The target is a cytochrome c from Paenibacillus, a member of a family of heme proteins that carry electrons. The binder is a nanobody of 124 residues, numbered sequentially rather than by an antibody scheme.

Target sequence: MTGIVLIIAAVLTGCGSSTPLDGPEDVMRIYRTSCLSCHGTELQGRVGEQTNLQQVGNRLSEEDIRTRIEQGGDIMPDFKSKLKPEEIEALAAWLADKH

Starting nanobody: DVQLVESGGGLVQPGGSLRLSCAYSGSTSNIIFVDWYRQAPGKERELVAGILLKYSNYADSTNYADSVKGRFTISRDSAKNTVYLQMNSLKPEDTAVYYCNAVSLEDDLVYKYWGQGTQVTVSS

Predicted structure:
């Protein structure tokens, strides 16, 4: 009986924070709640190649990423009214380091 | 907790078709998306297709690996808690174990769940 409960707890530990989501926790919380459904748990993208963020820092500057988050585009919603400017800046800084 | 059961794998000739099913059960209301992955012997597990289940503005949005676009179709039947992978025009390079993956978000924590896998073999 006790061993089954411990196995269930081990499954939960296997679902903890992943290596690809390696940013500050306040940024990761925003990513999980606002971005993950379209961009994925590993930044791999879920709604077309343009949603792949794994190497986004190689093709877009931090400012370009910030603008994309603020204004949205195509199927991506804008976040200017939904996130604070400092939250958008922190997301953009984290993503700009993705090569 | 979420459980995933894949079915529908088998042996098929090149050019043939198979339909894979992923039945999900348990605490399913927080599932955000379901993906199909595959792993061929000696290779890394790779994403094949995914479907978004949650957030009504984006529900049923789908994505595909380039290698399967136009041949594979992911879909769902929410009444049956099942996601399907229709695989047409199958090729020997599609031979792999196919895995269903579900991701949920509960209390700001991400949980990943995997099925046991189903073998697909395409051989002449």
């Amino acid at each position: 009986m006790t061993g089954i409960v411990l196995i269930i707890a081990a499954v939960l530990t296997g679902c903890g924070s992943s290596t690809p989501l390696d940013g500050p926790e306040d940024v990761m919380r925003i990513y999980r709640t606002s971005c993950l459904s379209c961009h994925g748990t590993e930044l791999q993208g879920r709604v077309g190649e343009q949603t792949n963020l794994q190497q986004v820092g190689n093709r877009l500057s931090e400012e370009d990423i910030r603008t994309r988050i603020e204004q949205g585009g195509d199927i991506m919603p804008d976040f200017k009214s939904k996130l604070k400017p400092e939250e958008i800046e922190a997301l953009a800084a984290w993503l700009a380091d993705k090569h | 907790d979420v459980q995933l059961v894949e079915s529908g794998g088998g042996l098929v000739q090149p050019g043939g078709s198979l339909r894979l099913s992923c039945a999900y059960s348990g605490s399913t209301s927080n599932i955000i998306f379901v993906d199909w992955y595959r792993q061929a012997p000696g290779k890394e597990r790779e994403l094949v297709a995914g479907i978004l289940l949650k957030y009504s503005n984006y529900a049923d949005s789908t994505n595909y690996a380039d290698s399967v676009k136009g041949r594979f179709t992911i879909s769902r039947d929410s009444a049956k808690n099942t996601v399907y992978l229709q695989m047409n025009s199958l090729k020997p390079e599609d031979t792999a174990v196919y895995y269903c993956n579900a991701v949920s978000l509960e209390d700001d924590l991400v949980y990943k769940y995997w099925g046991q896998g189903t073998q697909v073999t395409v051989s002449s």

The site spans helical target residues (Glu25, Arg29, Arg32, Thr33, Leu36 and Ser37) and loop residues (Gly40, Thr41, Glu42, Gln44, Arg46 and Val47). All structures and binding effects here are computed estimates that only experiments could confirm. Each step mutates the incumbent, the best design so far, and is compared with it. Mutated residues always belong to the binder, and the residues they touch belong to the target.

Step 1 changes phenylalanine 33 to tyrosine in CDR1, with leucine 52 to threonine and leucine 53 to phenylalanine in CDR2. Phe33 rests against Arg46, Leu52 against Ser37, and Leu53 has no regular partner. By the model's reckoning, the variant is a stronger binder, and it becomes the incumbent.

The pose shifts. Tyr33 reaches Leu36 and Ser37 as well as Arg46, Thr52 hydrogen-bonds to Arg46, and Phe53 stays free. The binder's Asn63 gains a hydrogen bond to the Arg46 backbone and its Val110 meets Leu36, while its Ile32 and Tyr55 leave Ser37. A more polar setting for the arginine may help, though no mutation is tested alone.

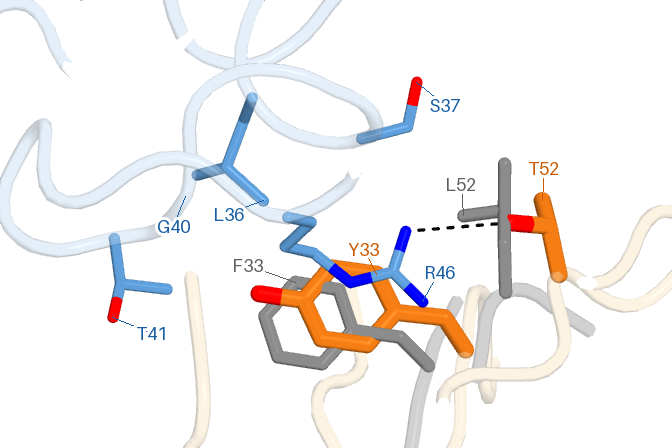
Phenylalanine 33 to tyrosine and leucine 52 to threonine near target Leu36, Ser37 and Arg46, with old side chains gray, new ones orange and target residues blue. The close-ups each come from a single predicted structure, whose polar contacts are dashed; a bond that most other predictions lack is treated as absent in the text.

Step 2 changes tyrosine 33 to aspartate and, in CDR3, valine 110 to isoleucine. Tyr33 lies against Leu36, Ser37 and Arg46, and Val110 against Arg32 and Leu36. The pair is predicted to impair binding severely, and no reliable pose emerges. Aspartate could in principle pair with an arginine, but probably cannot replace the ring's broad surface.

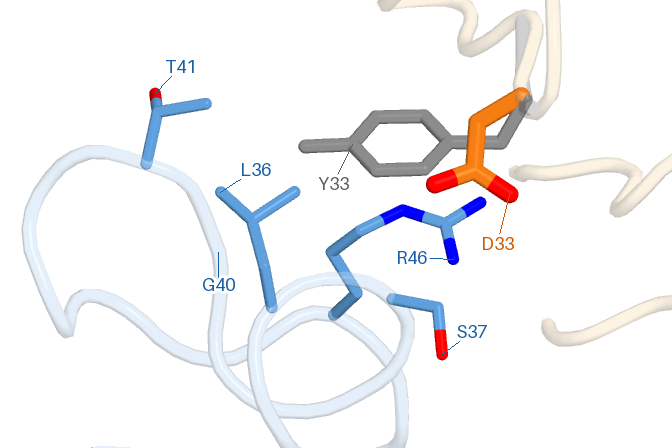
Tyrosine 33 to aspartate, overlaid on the earlier pose, near target Leu36, Ser37 and Arg46.

Step 3 changes tyrosine 33 to histidine, valine 34 to alanine and glycine 50 to tyrosine. Beside the well-packed Tyr33, Val34 in CDR1 and Gly50 in CDR2 only graze Arg46. With these mutations, we see much looser predicted binding, and the model cannot place the binder with confidence. A ring replacing glycine may crowd Arg46, while histidine offers less surface than tyrosine.

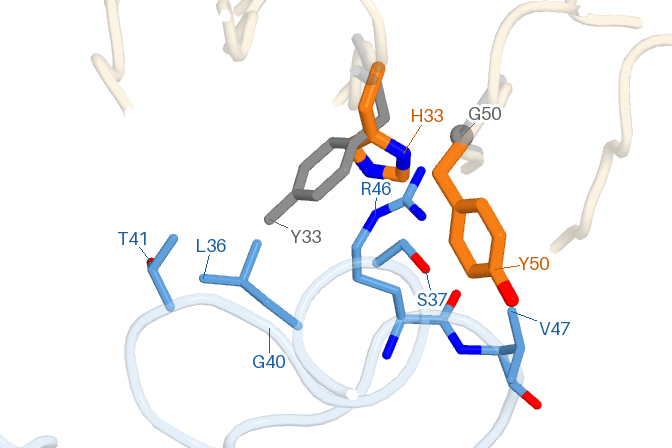
Tyrosine 33 to histidine and glycine 50 to tyrosine, overlaid on the earlier pose, near target Ser37, Arg46 and Val47.

Step 4 changes valine 34 to isoleucine and, in CDR3, leucine 109 to lysine. Val34 brushes Arg46, and Leu109 makes no lasting contact. Under these mutations, predicted affinity moves upward, giving a new incumbent. Ile34 still only brushes Arg46 and Lys109 has no partner, although the binder's Ile32 returns to Ser37. The mutated residues' own contacts do not explain the gain.

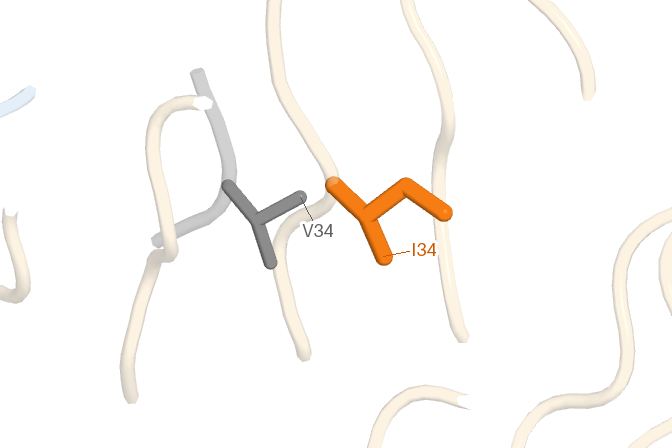
Valine 34 to isoleucine, with no target residue near enough to be drawn.

Step 5 changes tyrosine 33 to serine and valine 110 to phenylalanine. In this incumbent, Tyr33 sits against Ser37 and Arg46, and Val110 against Arg32 and Leu36. Following these mutations, the binder is expected to hold the target far less tightly, and its placement is uncertain. Serine keeps a hydroxyl but loses the ring, and phenylalanine may overfill the valine's space.

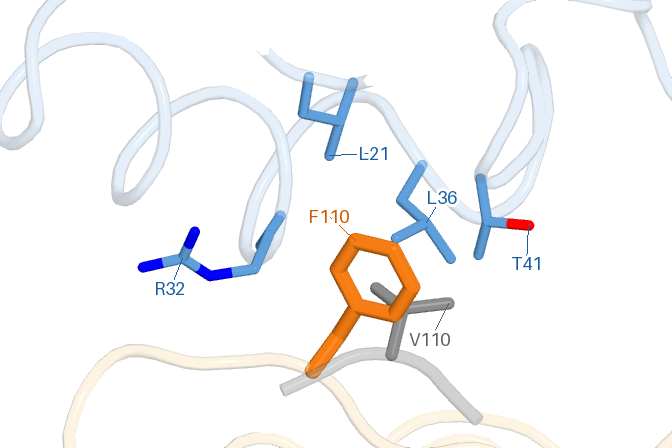
Valine 110 to phenylalanine near target Leu21, Arg32, Leu36 and Thr41.

Step 6 changes tyrosine 33 to methionine and, in CDR3, leucine 105 to tyrosine. Tyr33 touches Ser37 and Arg46, while Leu105 lies on Arg32 and Thr33. As a result, much predicted affinity is lost, along with any dependable pose. Flexible methionine may be a poor substitute for a flat ring, and tyrosine may fit the helix less well than leucine.

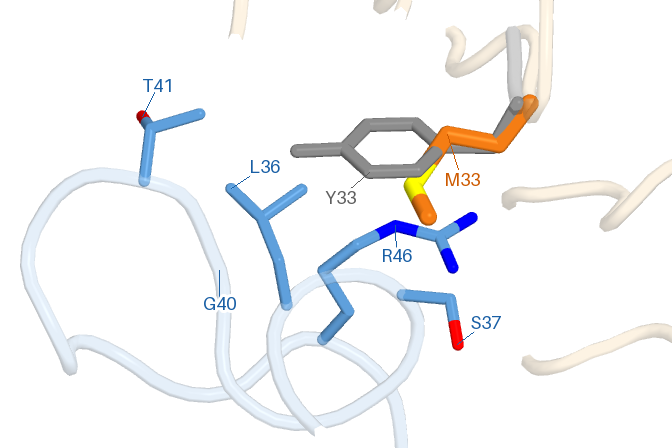
Tyrosine 33 to methionine, overlaid on the earlier pose, near target Leu36, Ser37 and Arg46.

Step 7 changes leucine 105 to glutamine and lysine 112 to histidine, both in CDR3. Leu105 covers Arg32 and Thr33, while Lys112 leans on Thr41 and forms a salt bridge with Glu42. The model rates this variant a far weaker binder and finds no convincing pose. Glutamine puts a polar amide where leucine offers nonpolar packing, a plausible cost that cannot be separated from the histidine's effect.

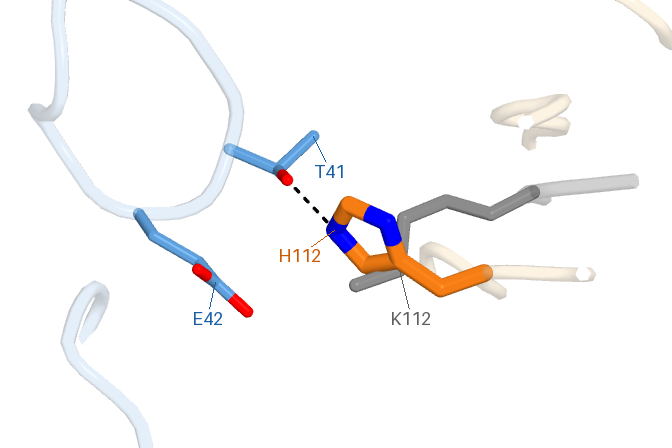
Lysine 112 to histidine near target Thr41 and Glu42.

Step 8 changes isoleucine 51 to proline in CDR2 and aspartate 108 to glutamate in CDR3. Ile51 hardly meets Arg46. Asp108 lies near the like-charged Glu25, but packs against Arg29, forms salt bridges with Arg29 and Arg32, and makes a backbone hydrogen bond with Arg32. The combination greatly impairs predicted binding and leaves the pose unresolved. Glutamate keeps the charge but may overreach, and proline may distort CDR2.

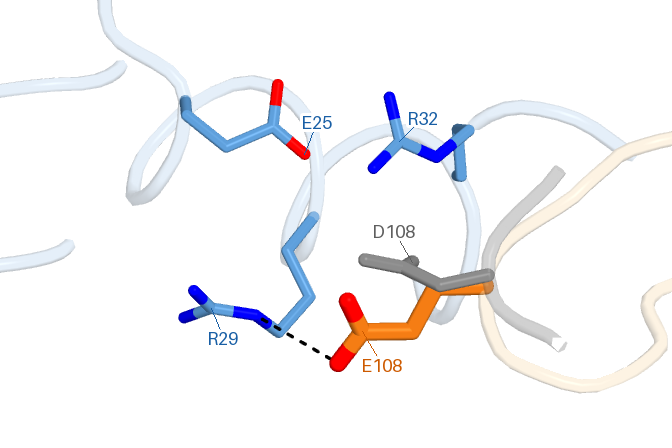
Aspartate 108 to glutamate near target Glu25, Arg29 and Arg32.

Step 9 changes tyrosine 33 to leucine, threonine 52 to proline and leucine 105 to valine. Tyr33 touches Ser37 and Arg46, Thr52 hydrogen-bonds to Arg46, and Leu105 meets Arg32 and Thr33. If we introduce all three, modelled binding becomes much looser, without a trustworthy pose. Two hydroxyls near Arg46 disappear, and the shorter valine may fall short of the helix.

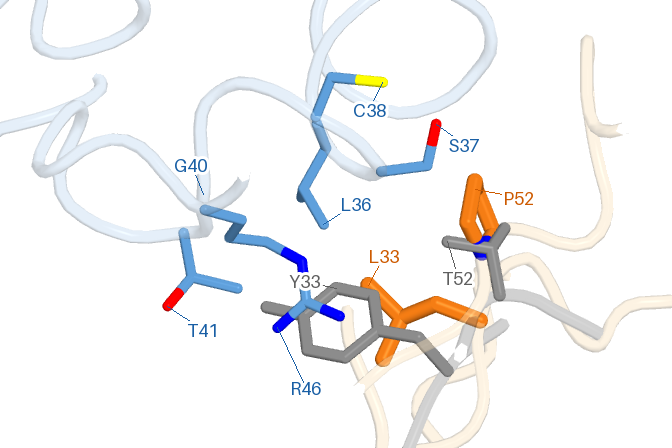
Tyrosine 33 to leucine and threonine 52 to proline near target Ser37, Cys38 and Arg46.

Step 10 changes tyrosine 33 to histidine, aspartate 108 to asparagine and lysine 112 to tyrosine. The old residues engage Ser37 and Arg46, Arg29 and Arg32, and Thr41 and Glu42, respectively. Computed affinity moves sharply downward, and the binder has no assured position. Asparagine resembles aspartate in shape but cannot form salt bridges, one likely cost among three simultaneous changes.

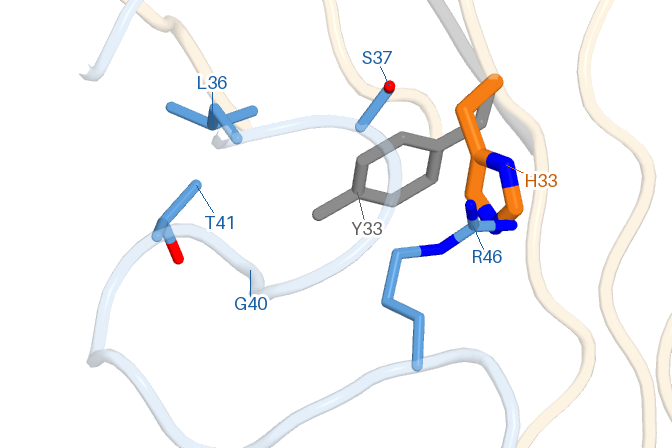
Tyrosine 33 to histidine, overlaid on the earlier pose, near target Leu36, Ser37 and Arg46.

Step 11 changes leucine 105 to valine and aspartate 108 to arginine. Leu105 rests on Arg32 and Thr33, and Asp108 pairs with Arg29 and Arg32. Following these mutations, the binder is predicted to bind far less tightly, and no pose is credible. An arginine could pair with Glu25, but repulsion from the two target arginines probably outweighs that.

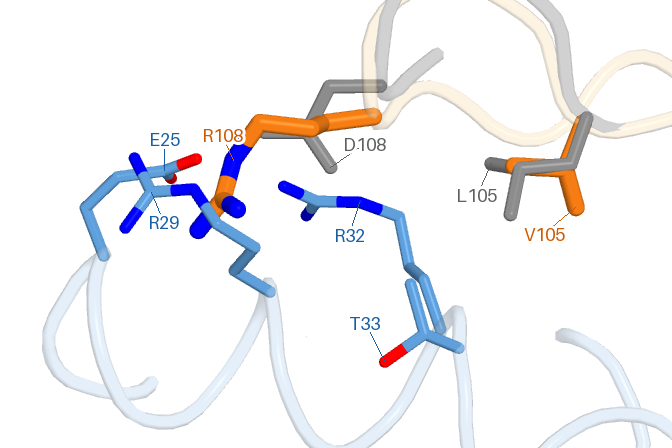
Aspartate 108 to arginine and leucine 105 to valine, overlaid on the earlier pose, near target Glu25, Arg29, Arg32 and Thr33.

Step 12 changes aspartate 108 to glycine, valine 110 to leucine and lysine 112 to glutamine. Asp108 bridges Arg29 and Arg32, Val110 touches Arg32 and Leu36, and Lys112 meets Thr41 and Glu42. As a result, a great deal of predicted affinity is lost.

This time the contacts can be read. Gly108 keeps only the backbone hydrogen bond with Arg32, Leu110 retains the valine's partners, and Gln112 hydrogen-bonds to Thr41. The binder's Ile32, Asn63 and Leu105 lose their packing against Ser37, Val47 and Thr33, respectively. The missing salt bridges at position 108 are a likely contributor.

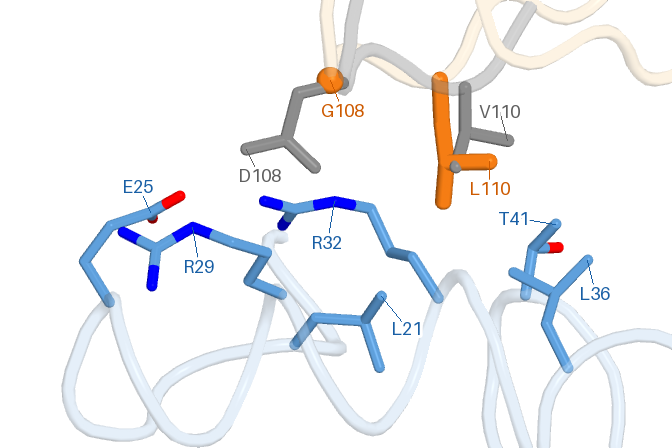
Valine 110 to leucine and aspartate 108 to glycine near target Arg29, Arg32 and Leu36.

Step 13 changes tyrosine 33 to phenylalanine and threonine 52 to glycine. Tyr33 lies against Ser37 and Arg46, and Thr52 hydrogen-bonds to Arg46. By the model's reckoning, this variant is a much weaker binder.

The pose shifts, leaving Phe33 on Arg46 alone and Gly52 scarcely in contact with it. The binder's Asn63 moves its packing from Val47 to Arg46, its Leu47 leaves Arg46, and its Val110 leaves Leu36. Together with step 1, this suggests that one or both hydroxyls help set the pose.

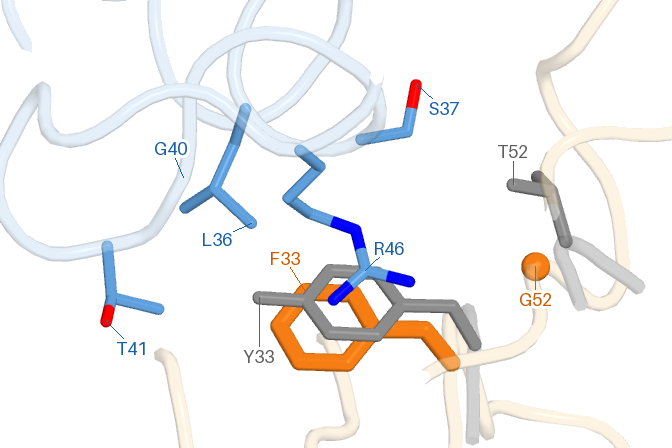
Tyrosine 33 to phenylalanine and threonine 52 to glycine near target Leu36, Ser37 and Arg46.

Step 14 changes tyrosine 33 to glutamine, valine 103 to leucine and lysine 112 to arginine. Tyr33 touches Ser37 and Arg46. In CDR3, Val103 and Lys112 both touch Thr41, and the lysine also pairs with Glu42. The set badly impairs predicted binding, and the model settles on no firm pose. Losing the ring may be enough, although two larger side chains could also crowd Thr41.

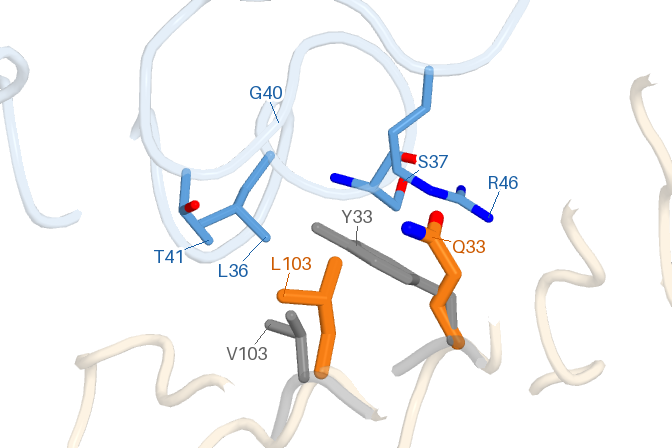
Tyrosine 33 to glutamine and valine 103 to leucine, overlaid on the earlier pose, near target Ser37, Thr41 and Arg46.

Step 15 changes leucine 105 to isoleucine and valine 110 to tryptophan. Both old residues contact Arg32, with Leu105 also on Thr33 and Val110 on Leu36. Introducing the pair gives far looser predicted binding and a doubtful placement. Both positions stay hydrophobic, so shape is the likely difficulty: tryptophan is much bulkier, and isoleucine branches nearer the backbone.

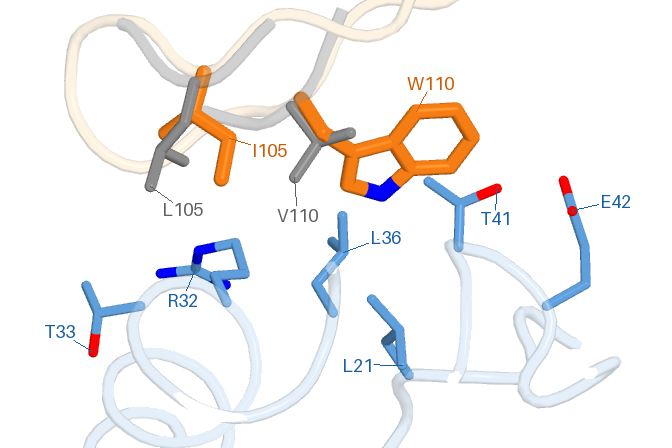
Valine 110 to tryptophan and leucine 105 to isoleucine near target Arg32, Thr33 and Leu36.

Step 16 changes aspartate 35 to leucine in CDR1 and valine 110 to leucine. Asp35 forms a salt bridge with Arg46, and Val110 sits against Arg32 and Leu36. Under these mutations, predicted affinity drops steeply, and no secure pose remains. Leucine at 110 keeps its contacts in step 12, so suspicion falls more on depriving Arg46 of its acidic partner.

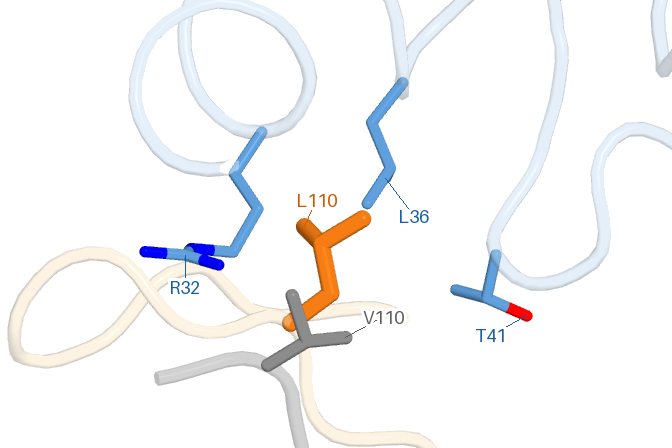
Valine 110 to leucine, overlaid on the earlier pose, near target Arg32, Leu36 and Thr41.

Step 17 changes threonine 28 to isoleucine in CDR1 and lysine 112 to glutamate. Thr28 has no consistent contact, while Lys112 packs against Thr41 and forms a salt bridge with Glu42. Following these mutations, the binder is expected to bind far more tightly, and it becomes the incumbent.

Ile28 also makes no consistent contact. Glu112 hydrogen-bonds to Thr41 but sits near the like-charged Glu42, so the lysine's salt bridge appears dispensable. The contacts do not explain so large a gain, especially since Gln112 also bonds to Thr41 in the poorly rated variant of step 12. Neither mutation can take the credit alone.

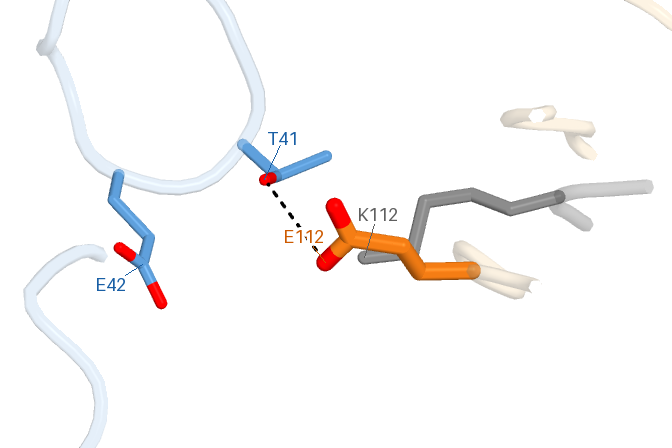
Lysine 112 to glutamate near target Thr41 and Glu42.

This incumbent is the best design overall, carrying the mutations of steps 1, 4 and 17. Its interface is confidently modelled, and it is predicted to bind far better than the starting nanobody.

Final nanobody: DVQLVESGGGLVQPGGSLRLSCAYSGSISNIIYIDWYRQAPGKERELVAGITFKYSNYADSTNYADSVKGRFTISRDSAKNTVYLQMNSLKPEDTAVYYCNAVSLEDDKVYEYWGQGTQVTVSS

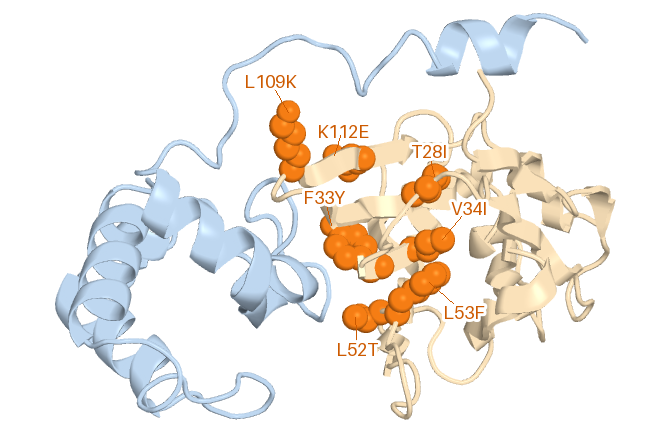
The whole final complex, with the target pale blue, the binder pale orange and side chains that differ from the start as orange spheres.

The predictions favor a binder that engages two arginine-bearing patches. Around target Arg46, they favor an acid at binder position 35, a hydrogen-bonding threonine at 52, and a tyrosine at 33 that also reaches Ser37. Framework residues Leu47 and Asn63 complete this patch, and Ile32 adds packing on Ser37.

On the target's helix, they favor a short acid at binder position 108 between Arg29 and Arg32, with leucine at 105 and compact valine at 110 against Arg32, Thr33 and Leu36. Beside target Thr41, the preferred design has valine at 103 and glutamate at 112, with no salt bridge to Glu42.

The predictions argue against removing the acids that face the arginines, replacing Tyr33, resizing the side chains at 105 and 110, or putting proline into CDR2. Because every step combines mutations, these preferences remain inferences about individual positions.